The target was a CUB domain-containing protein from a bony vertebrate, possibly just one domain of it.

Target sequence: NKHKACTVPLLLFKCGGILSAPSGNFSSPNFPGLYPYNTHCSWLIVVAEGSSVLLTFHYFELEYHASCAYDYIKIYNGISEDEGNLLGTFCGDISPPQFTSSWNVMSIIFHSDRHVAYRGFTVGYRKAHRGFTASYQGVCRLWYCQPGD

Its binding site consisted mostly of loops, rich in tyrosines and charged residues. A 92-residue minibinder met this surface with its fifth strand, the following loop and its first helix.

Starting binder: QVEVVEEEEAPDGWRRKTVVVRDPQGRELPVVVLLRRLPDIVEVRAEYEGRTHELRVRLEGPYLDRLYNAIARLIPRVTGVEVDEDAVEDIV

Co-folded model of the target and the binder:
């Protein structure tokens, strides 16, 4: 049996991976078309140490379930192998809120079940200075900060 | 709150239904719902005032409740008007 990716570029069917650029965007597979069934995608965002990850959803449309048992996005403040990092599980048509990670790592898991497919999601991330609010309070030791900002 | 007022065949196996959705103020919102049944899926598209949203449901296992729920979520996406899952059964 031929590997499914043999006749199609790996990029077209691959989802997930490690994202190390200072900012970026990613989407459910086939966006803006309907996401495939029975799919599991894992994104690991790693930015520079001392920074946080700011995550913002631009579009969100997954199958609704009261406990998100069908299709979902899970967002982790860290690696997804540690369930203690879980920030939330989301489905339906209400976008997840904006998240800022505590450290320089954030993980996003997408899962779809076998029945219903919707358009999915697109999300962006960017590196943010960790403790941005706190550094405003006079803890700036960078040459670029000024008192009173 | 939901009434199919027109049905017709459309190209490529689609059925086009004009569905009147009535909001709580009594306004009537004409939504075009397109359905296409293929051997193992049903494709549904809703259009209202230039907004278009779509979904697809696999026809395996107990799919009807998933299909009705999915259509009931699709209509508010294009109209802003909530509908009950039971109200959408006549669309299918």
């Amino acid at each position: 049996n031929k590997h499914k990716a043999c006749t199609v570029p790996l990029l077209l069917f691959k989802c997930g991976g490690i994202l190390s650029a200072p900012s970026g965007n990613f989407s459910s597979p086939n966006f803006p078309g309907l996401y495939p069934y029975n799919t599991h995608c894992s994104w690991l965002i790693v930015v520079a140490e001392g920074s946080s990850v700011l995550l913002t959803f631009h579009y969100f449309e997954l199958e609704y379930h009261a406990s998100c048992a069908y299709d979902y996005i899970k967002i982790y403040n860290g690696i997804s192998e540690d369930e203690g990092n879980l920030l939330g599980t989301f489905c339906g048509d209400i976008s997840p809120p904006q998240f800022t990670s505590s450290w320089n790592v954030m993980s996003i898991i997408f899962h779809s079940d076998r029945h219903v497919a919707y358009r999915g999601f697109t999300v962006g991330y960017r590196k943010a200075h960790r403790g941005f609010t706190a550094s405003y309070q006079g803890v700036c030791r960078l040459w670029y900060c000024q008192p009173g900002d | 709150q939901v009434e199919v007022v027109e049905e017709e065949e459309a190209p490529d196996g689609w059925r086009r239904k004009t569905v009147v959705v009535r909001d709580p103020q009594g306004r009537e919102l004409p939504v075009v719902v397109l359905l296409r049944r293929l051997p193992d899926i049903v494709e549904v598209r809703a259009e209202y005032e230039g907004r278009t949203h779509e979904l697809r449901v696999r026809l395996e296992g107990p799919y009807l409740d998933r299909l009705y729920n999915a259509i009931a979520r699709l209509i508010p996406r294009v109209t802003g008007v909530e509908v009950d899952e039971d109200a959408v059964e006549d669309i299918v």

Everything said here about structures and outcomes was computed, not measured.

## Mutant 1: E54L+R56V

On the binder's fifth strand, E54 and R56 both touched target L34. R56 also lay against target Y37 and paired its backbone with A117. The mutant ranked lower than the start and had no reliable pose, with neither substitution separately to blame.

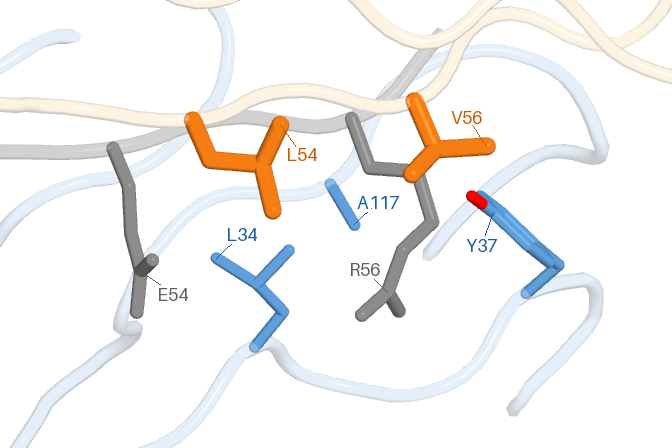
E54L+R56V near target L34, Y37 and A117, with old side chains gray, new ones orange and target residues blue. The close-ups each come from a single predicted structure, whose polar contacts are dashed; the text goes by what most predictions agree on, which may be fewer bonds.

## Mutant 2: R56L

Leucine alone replaced the arginine resting on target L34 and Y37. The calculation disfavored it and could not place the binder convincingly. Hydrophobic bulk apparently was not enough here.

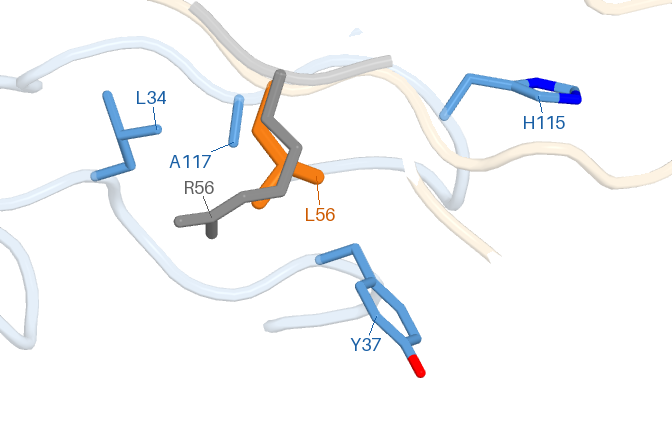
R56L beside target L34, Y37 and A117.

## Mutant 3: T52Q+E60T

Binder T52 grazed target R119, while loop residue E60 formed a salt bridge with target R114. The pair underperformed in silico, leaving the pose uncertain. Losing the charge was one possible cause.

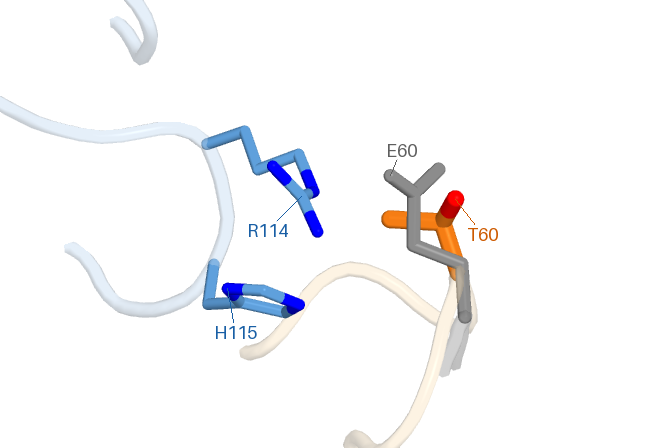
E60T near target R114 and H115.

## Mutant 4: E60W

Next, tryptophan replaced that glutamate, whose backbone also hydrogen-bonded to target H115. This ranked lower, without a dependable pose. A bulky neutral ring probably suited target R114 less than a carboxylate did.

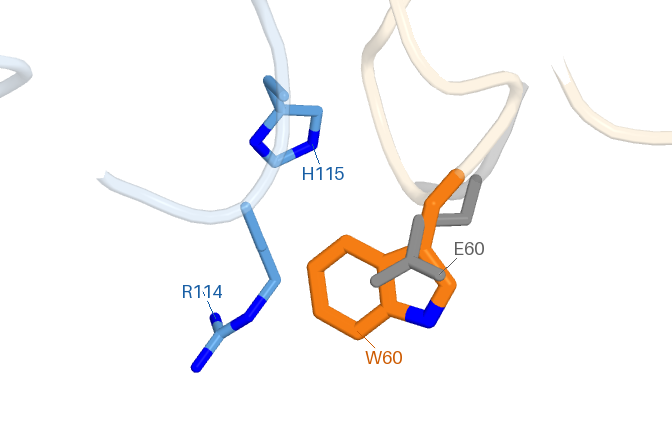
E60W near target R114 and H115.

## Mutant 5: L55K

Binder L55, on the fifth strand, leaned against target Y118. Lysine was disfavored by the calculation. No clear pose emerged, but partly burying a charge may have been costly.

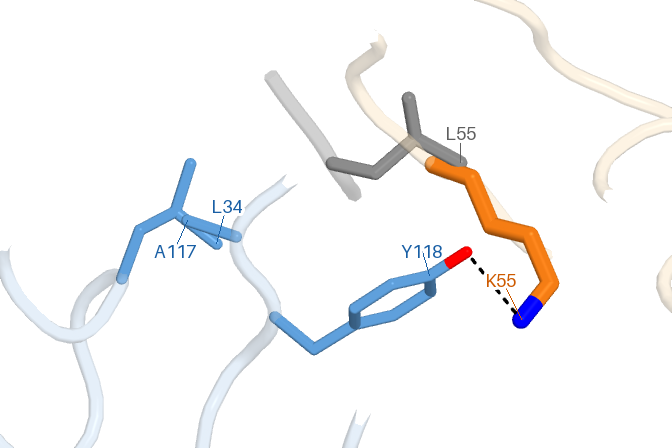
L55K beside target L34, A117 and Y118.

## Mutant 6: L34Y+P76Q

Neither the binder's own L34, on its third strand, nor its helical P76 touched the target consistently. The pair ranked higher and became the running best. The new residues made no steady contact either, and binder R77 lost its salt bridge to target E61, so contacts did not explain the gain. Removing proline might have steadied the helix, but that substitution was never isolated.

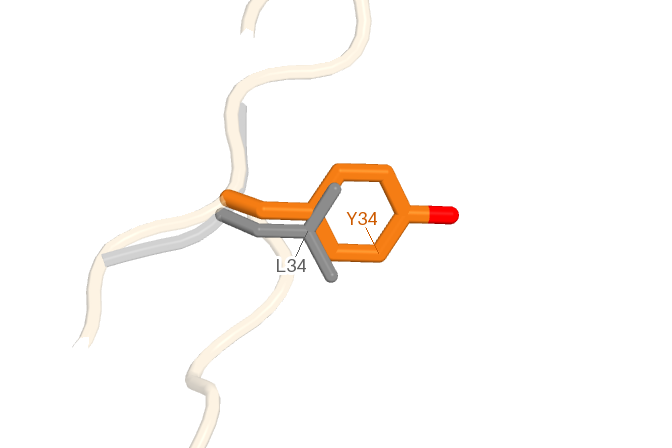
Binder L34Y, with no target residue near enough to draw.

## Mutant 7: R58G

On the binder's fifth strand, R58 lay against target Y37 and H115 and hydrogen-bonded to the backbones of R114 and H115. Glycine ranked far lower, with no credible pose. It probably both sacrificed packing and loosened the strand.

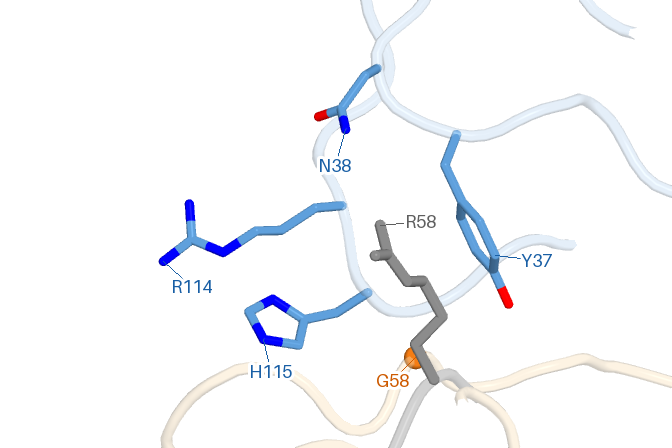
R58G among target Y37, R114 and H115.

## Mutant 8: R73K+L74Q

In the binder's helix, R73 rested on target Y64 and L74 brushed target E61. This mutant was strongly disfavored by the calculation, and its placement was unresolved. Lysine's shorter reach or the loss of a hydrophobic leucine could have been responsible.

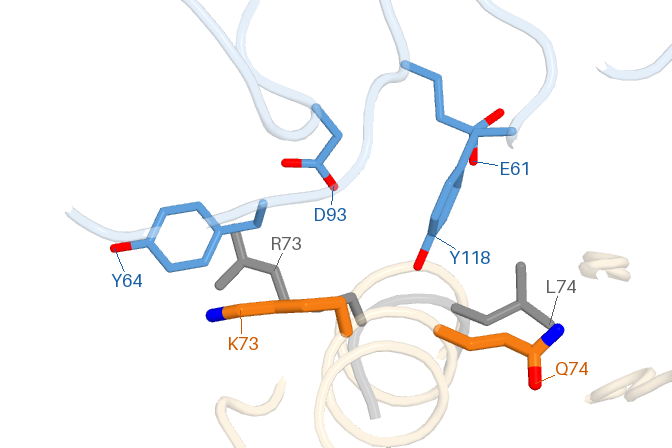
R73K+L74Q near target E61, Y64 and Y118.

## Mutant 9: R73F

Phenylalanine replaced the arginine touching target Y64. The design ranked lower. The ring met target E61, D93 and Y118, and binder R77 regained bonds to Y59 and E61. However, binder H53, E54 and R56 lost contacts with target Y59, L34 and Y37, respectively, suggesting that the helix gained at the strand's expense.

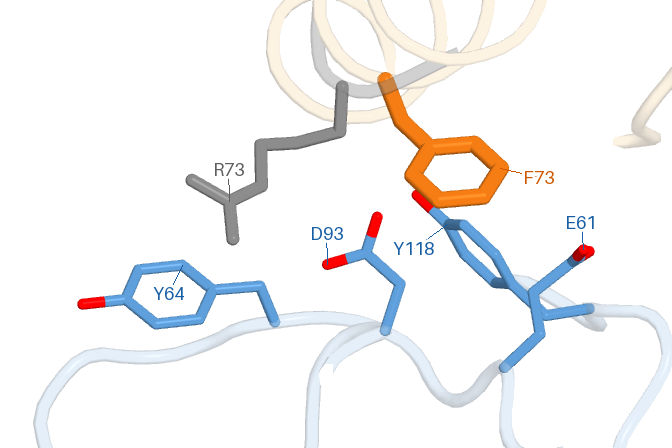
R73F among target E61, Y64, D93 and Y118.

## Mutant 10: E54L

Binder E54, lying against target L34, now became leucine on its own. It underperformed badly in silico and gave no trustworthy pose. Despite its hydrophobic neighbor, this position seemed to need polarity or negative charge.

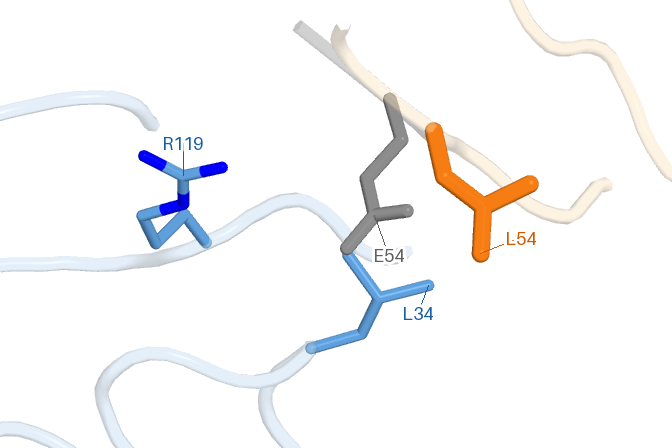
E54L near target L34 and R119.

## Mutant 11: N69A

Binder N69, in the helix, only skimmed target Y64. Alanine ranked about level and was not kept. It made no steady contact, suggesting a peripheral position. Elsewhere, binder R77 gained a salt bridge to target D93, while binder E60 lost its bridge to R114.

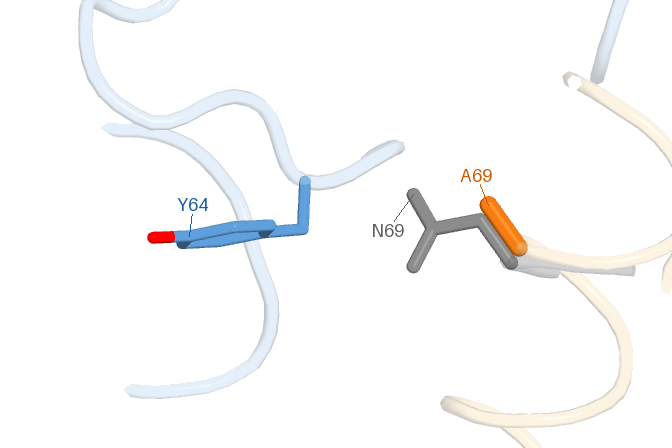
N69A beside target Y64.

## Mutant 12: R58K+R66Y

Binder R58 contacted target Y37, R114 and H115. Helical R66 formed salt bridges with target E63 and D113 and touched Y70 and H115. Replacing both ranked far lower, with no settled pose. Tyrosine could not supply those bridges, though the lysine may also have hurt.

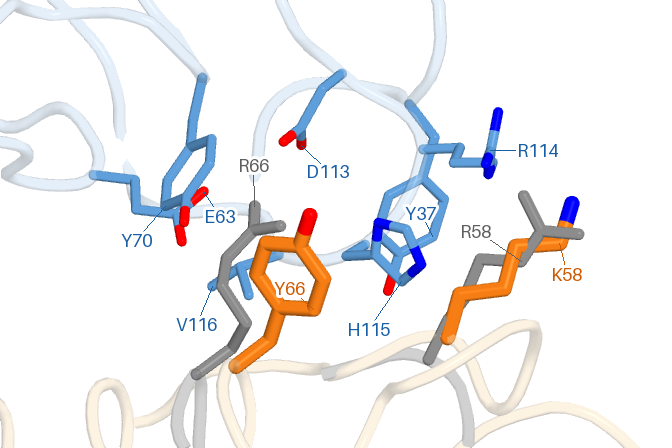
R58K+R66Y among target Y37, E63, D113 and H115.

## Mutant 13: R66K+R77F

Two arginines in the binder's helix changed: R66, bridging target E63 and D113, and R77, hydrogen-bonded to the backbone of target D93. The calculation heavily disfavored the pair and found no reliable pose. This acidic surface plausibly preferred arginine's broad hydrogen-bonding group at one or both positions.

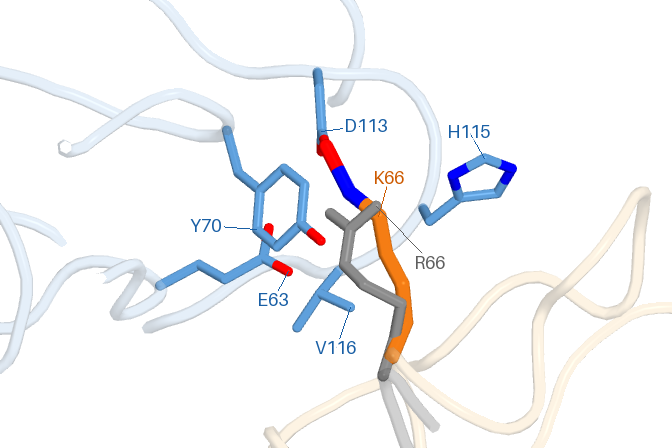
R66K near target E63, Y70 and D113.

## Mutant 14: I41M+R58P

Binder I41, on the fourth strand, just reached target Y37, while R58 paired its backbone with target H115. The mutant ranked far lower and could not be placed with confidence. Proline lacks a backbone amide hydrogen and may have disrupted the pairing, although methionine's share was unknown.

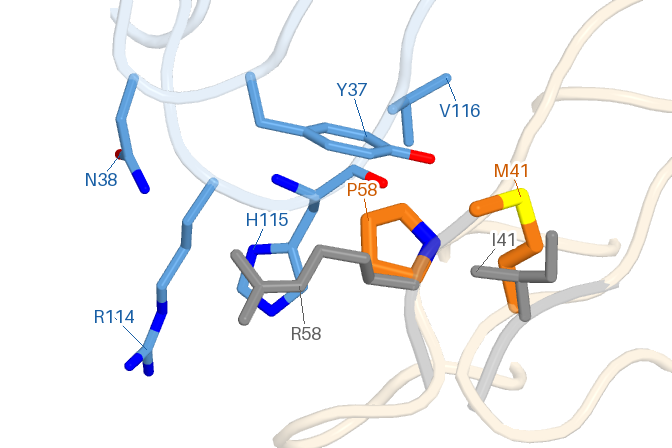
I41M+R58P laid onto the earlier design's pose, near target Y37, R114 and H115.

## Mutant 15: E60R

This substitution reversed the binder charge facing target R114. It underperformed in silico, with an uncertain pose. Repulsion was plausible, and all the replacements tried here suggested a preference for glutamate, although mutant 11 had lost the salt bridge without penalty.

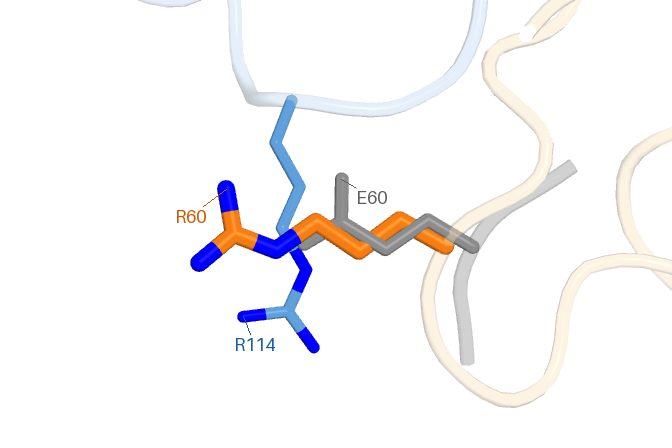
E60R beside target R114.

## Mutant 16: L55A

Alanine replaced the binder leucine leaning on target Y118. It was favored by the calculation and joined L34Y+P76Q in the running best. A55 still touched Y118, and binder L74 now reached that ring too, although the backbones of binder E60 and A70 lost hydrogen bonds to target H115 and Y118. A small nonpolar residue perhaps made room that leucine and lysine did not.

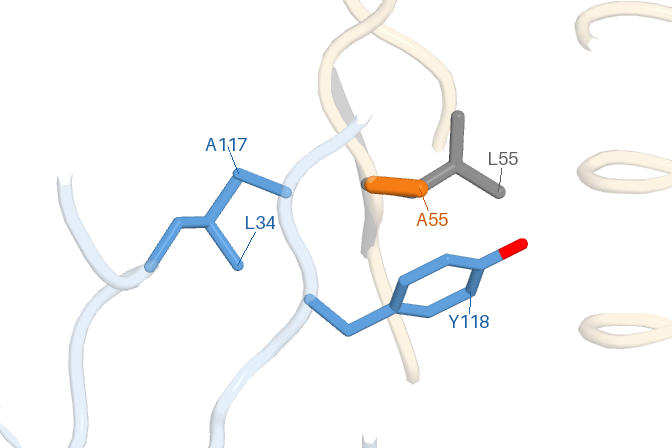
L55A near target L34, A117 and Y118, with the old binder laid onto the new pose.

## Mutant 17: R56Q+V57T

Binder R56 lay across target L34 and Y37, and V57 against target V116. The ranking was essentially unchanged, so the running best stayed. Both new residues preserved those contacts, and Q56 hydrogen-bonded to Y37. Binder R66 gained packing against target E63, while E54 left target L34. Glutamine's polar tip may have offered what leucine and valine had lacked.

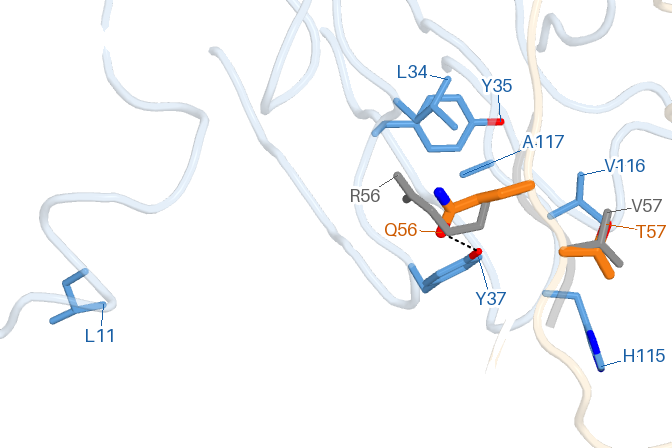
R56Q+V57T among target L34, Y37, V116 and A117.

## Mutant 18: R73F

Phenylalanine again replaced the arginine on target Y64, now in a binder carrying A55. It outperformed the running best in silico and was kept. The ring settled against target E61, G92, D93 and Y118. Binder R77 lost its hydrogen bond to the D93 backbone, but the strand's contacts survived. Only L55A distinguished this design from mutant 9, so alanine had probably made space for the ring around Y118.

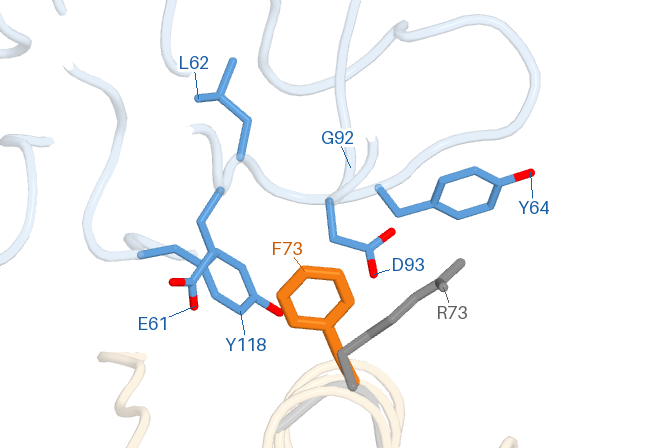
R73F among target E61, G92, D93 and Y118.

## What this target wanted

The overall best was L34Y+L55A+R73F+P76Q, which ranked far higher than the start and had a confidently predicted interface.

Final binder: QVEVVEEEEAPDGWRRKTVVVRDPQGRELPVVVYLRRLPDIVEVRAEYEGRTHEARVRLEGPYLDRLYNAIAFLIQRVTGVEVDEDAVEDIV

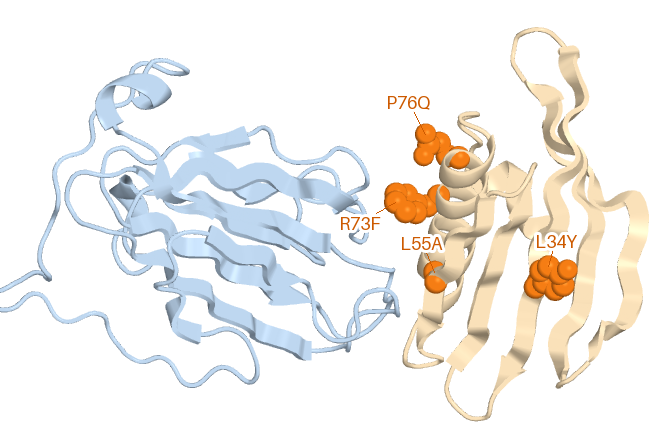
The final complex, with the target pale blue, the binder pale orange and the substituted side chains as orange spheres.

The predictions favored a binder strand paired through positions 56 and 58 with the backbones of target A117 and H115. Along it, they preferred glutamate at 54, small nonpolar alanine at 55, a long polar side chain at 56 and arginine at 58, followed by glutamate at 60 facing target R114. Binder H53, never varied, hydrogen-bonded to target Y59 and E61.

In the helix, the favored design kept R66 and R77 against the target's acidic residues and set F73 and L74 against target Y118, with phenylalanine helping only alongside A55. Away from the interface, L34Y+P76Q helped as a pair.

The predictions argued against leucine at binder positions 54 or 56, lysine at 55, glycine at 58, and tryptophan or arginine at 60. They also disfavored replacing R66 or R77, although that evidence came only from paired substitutions.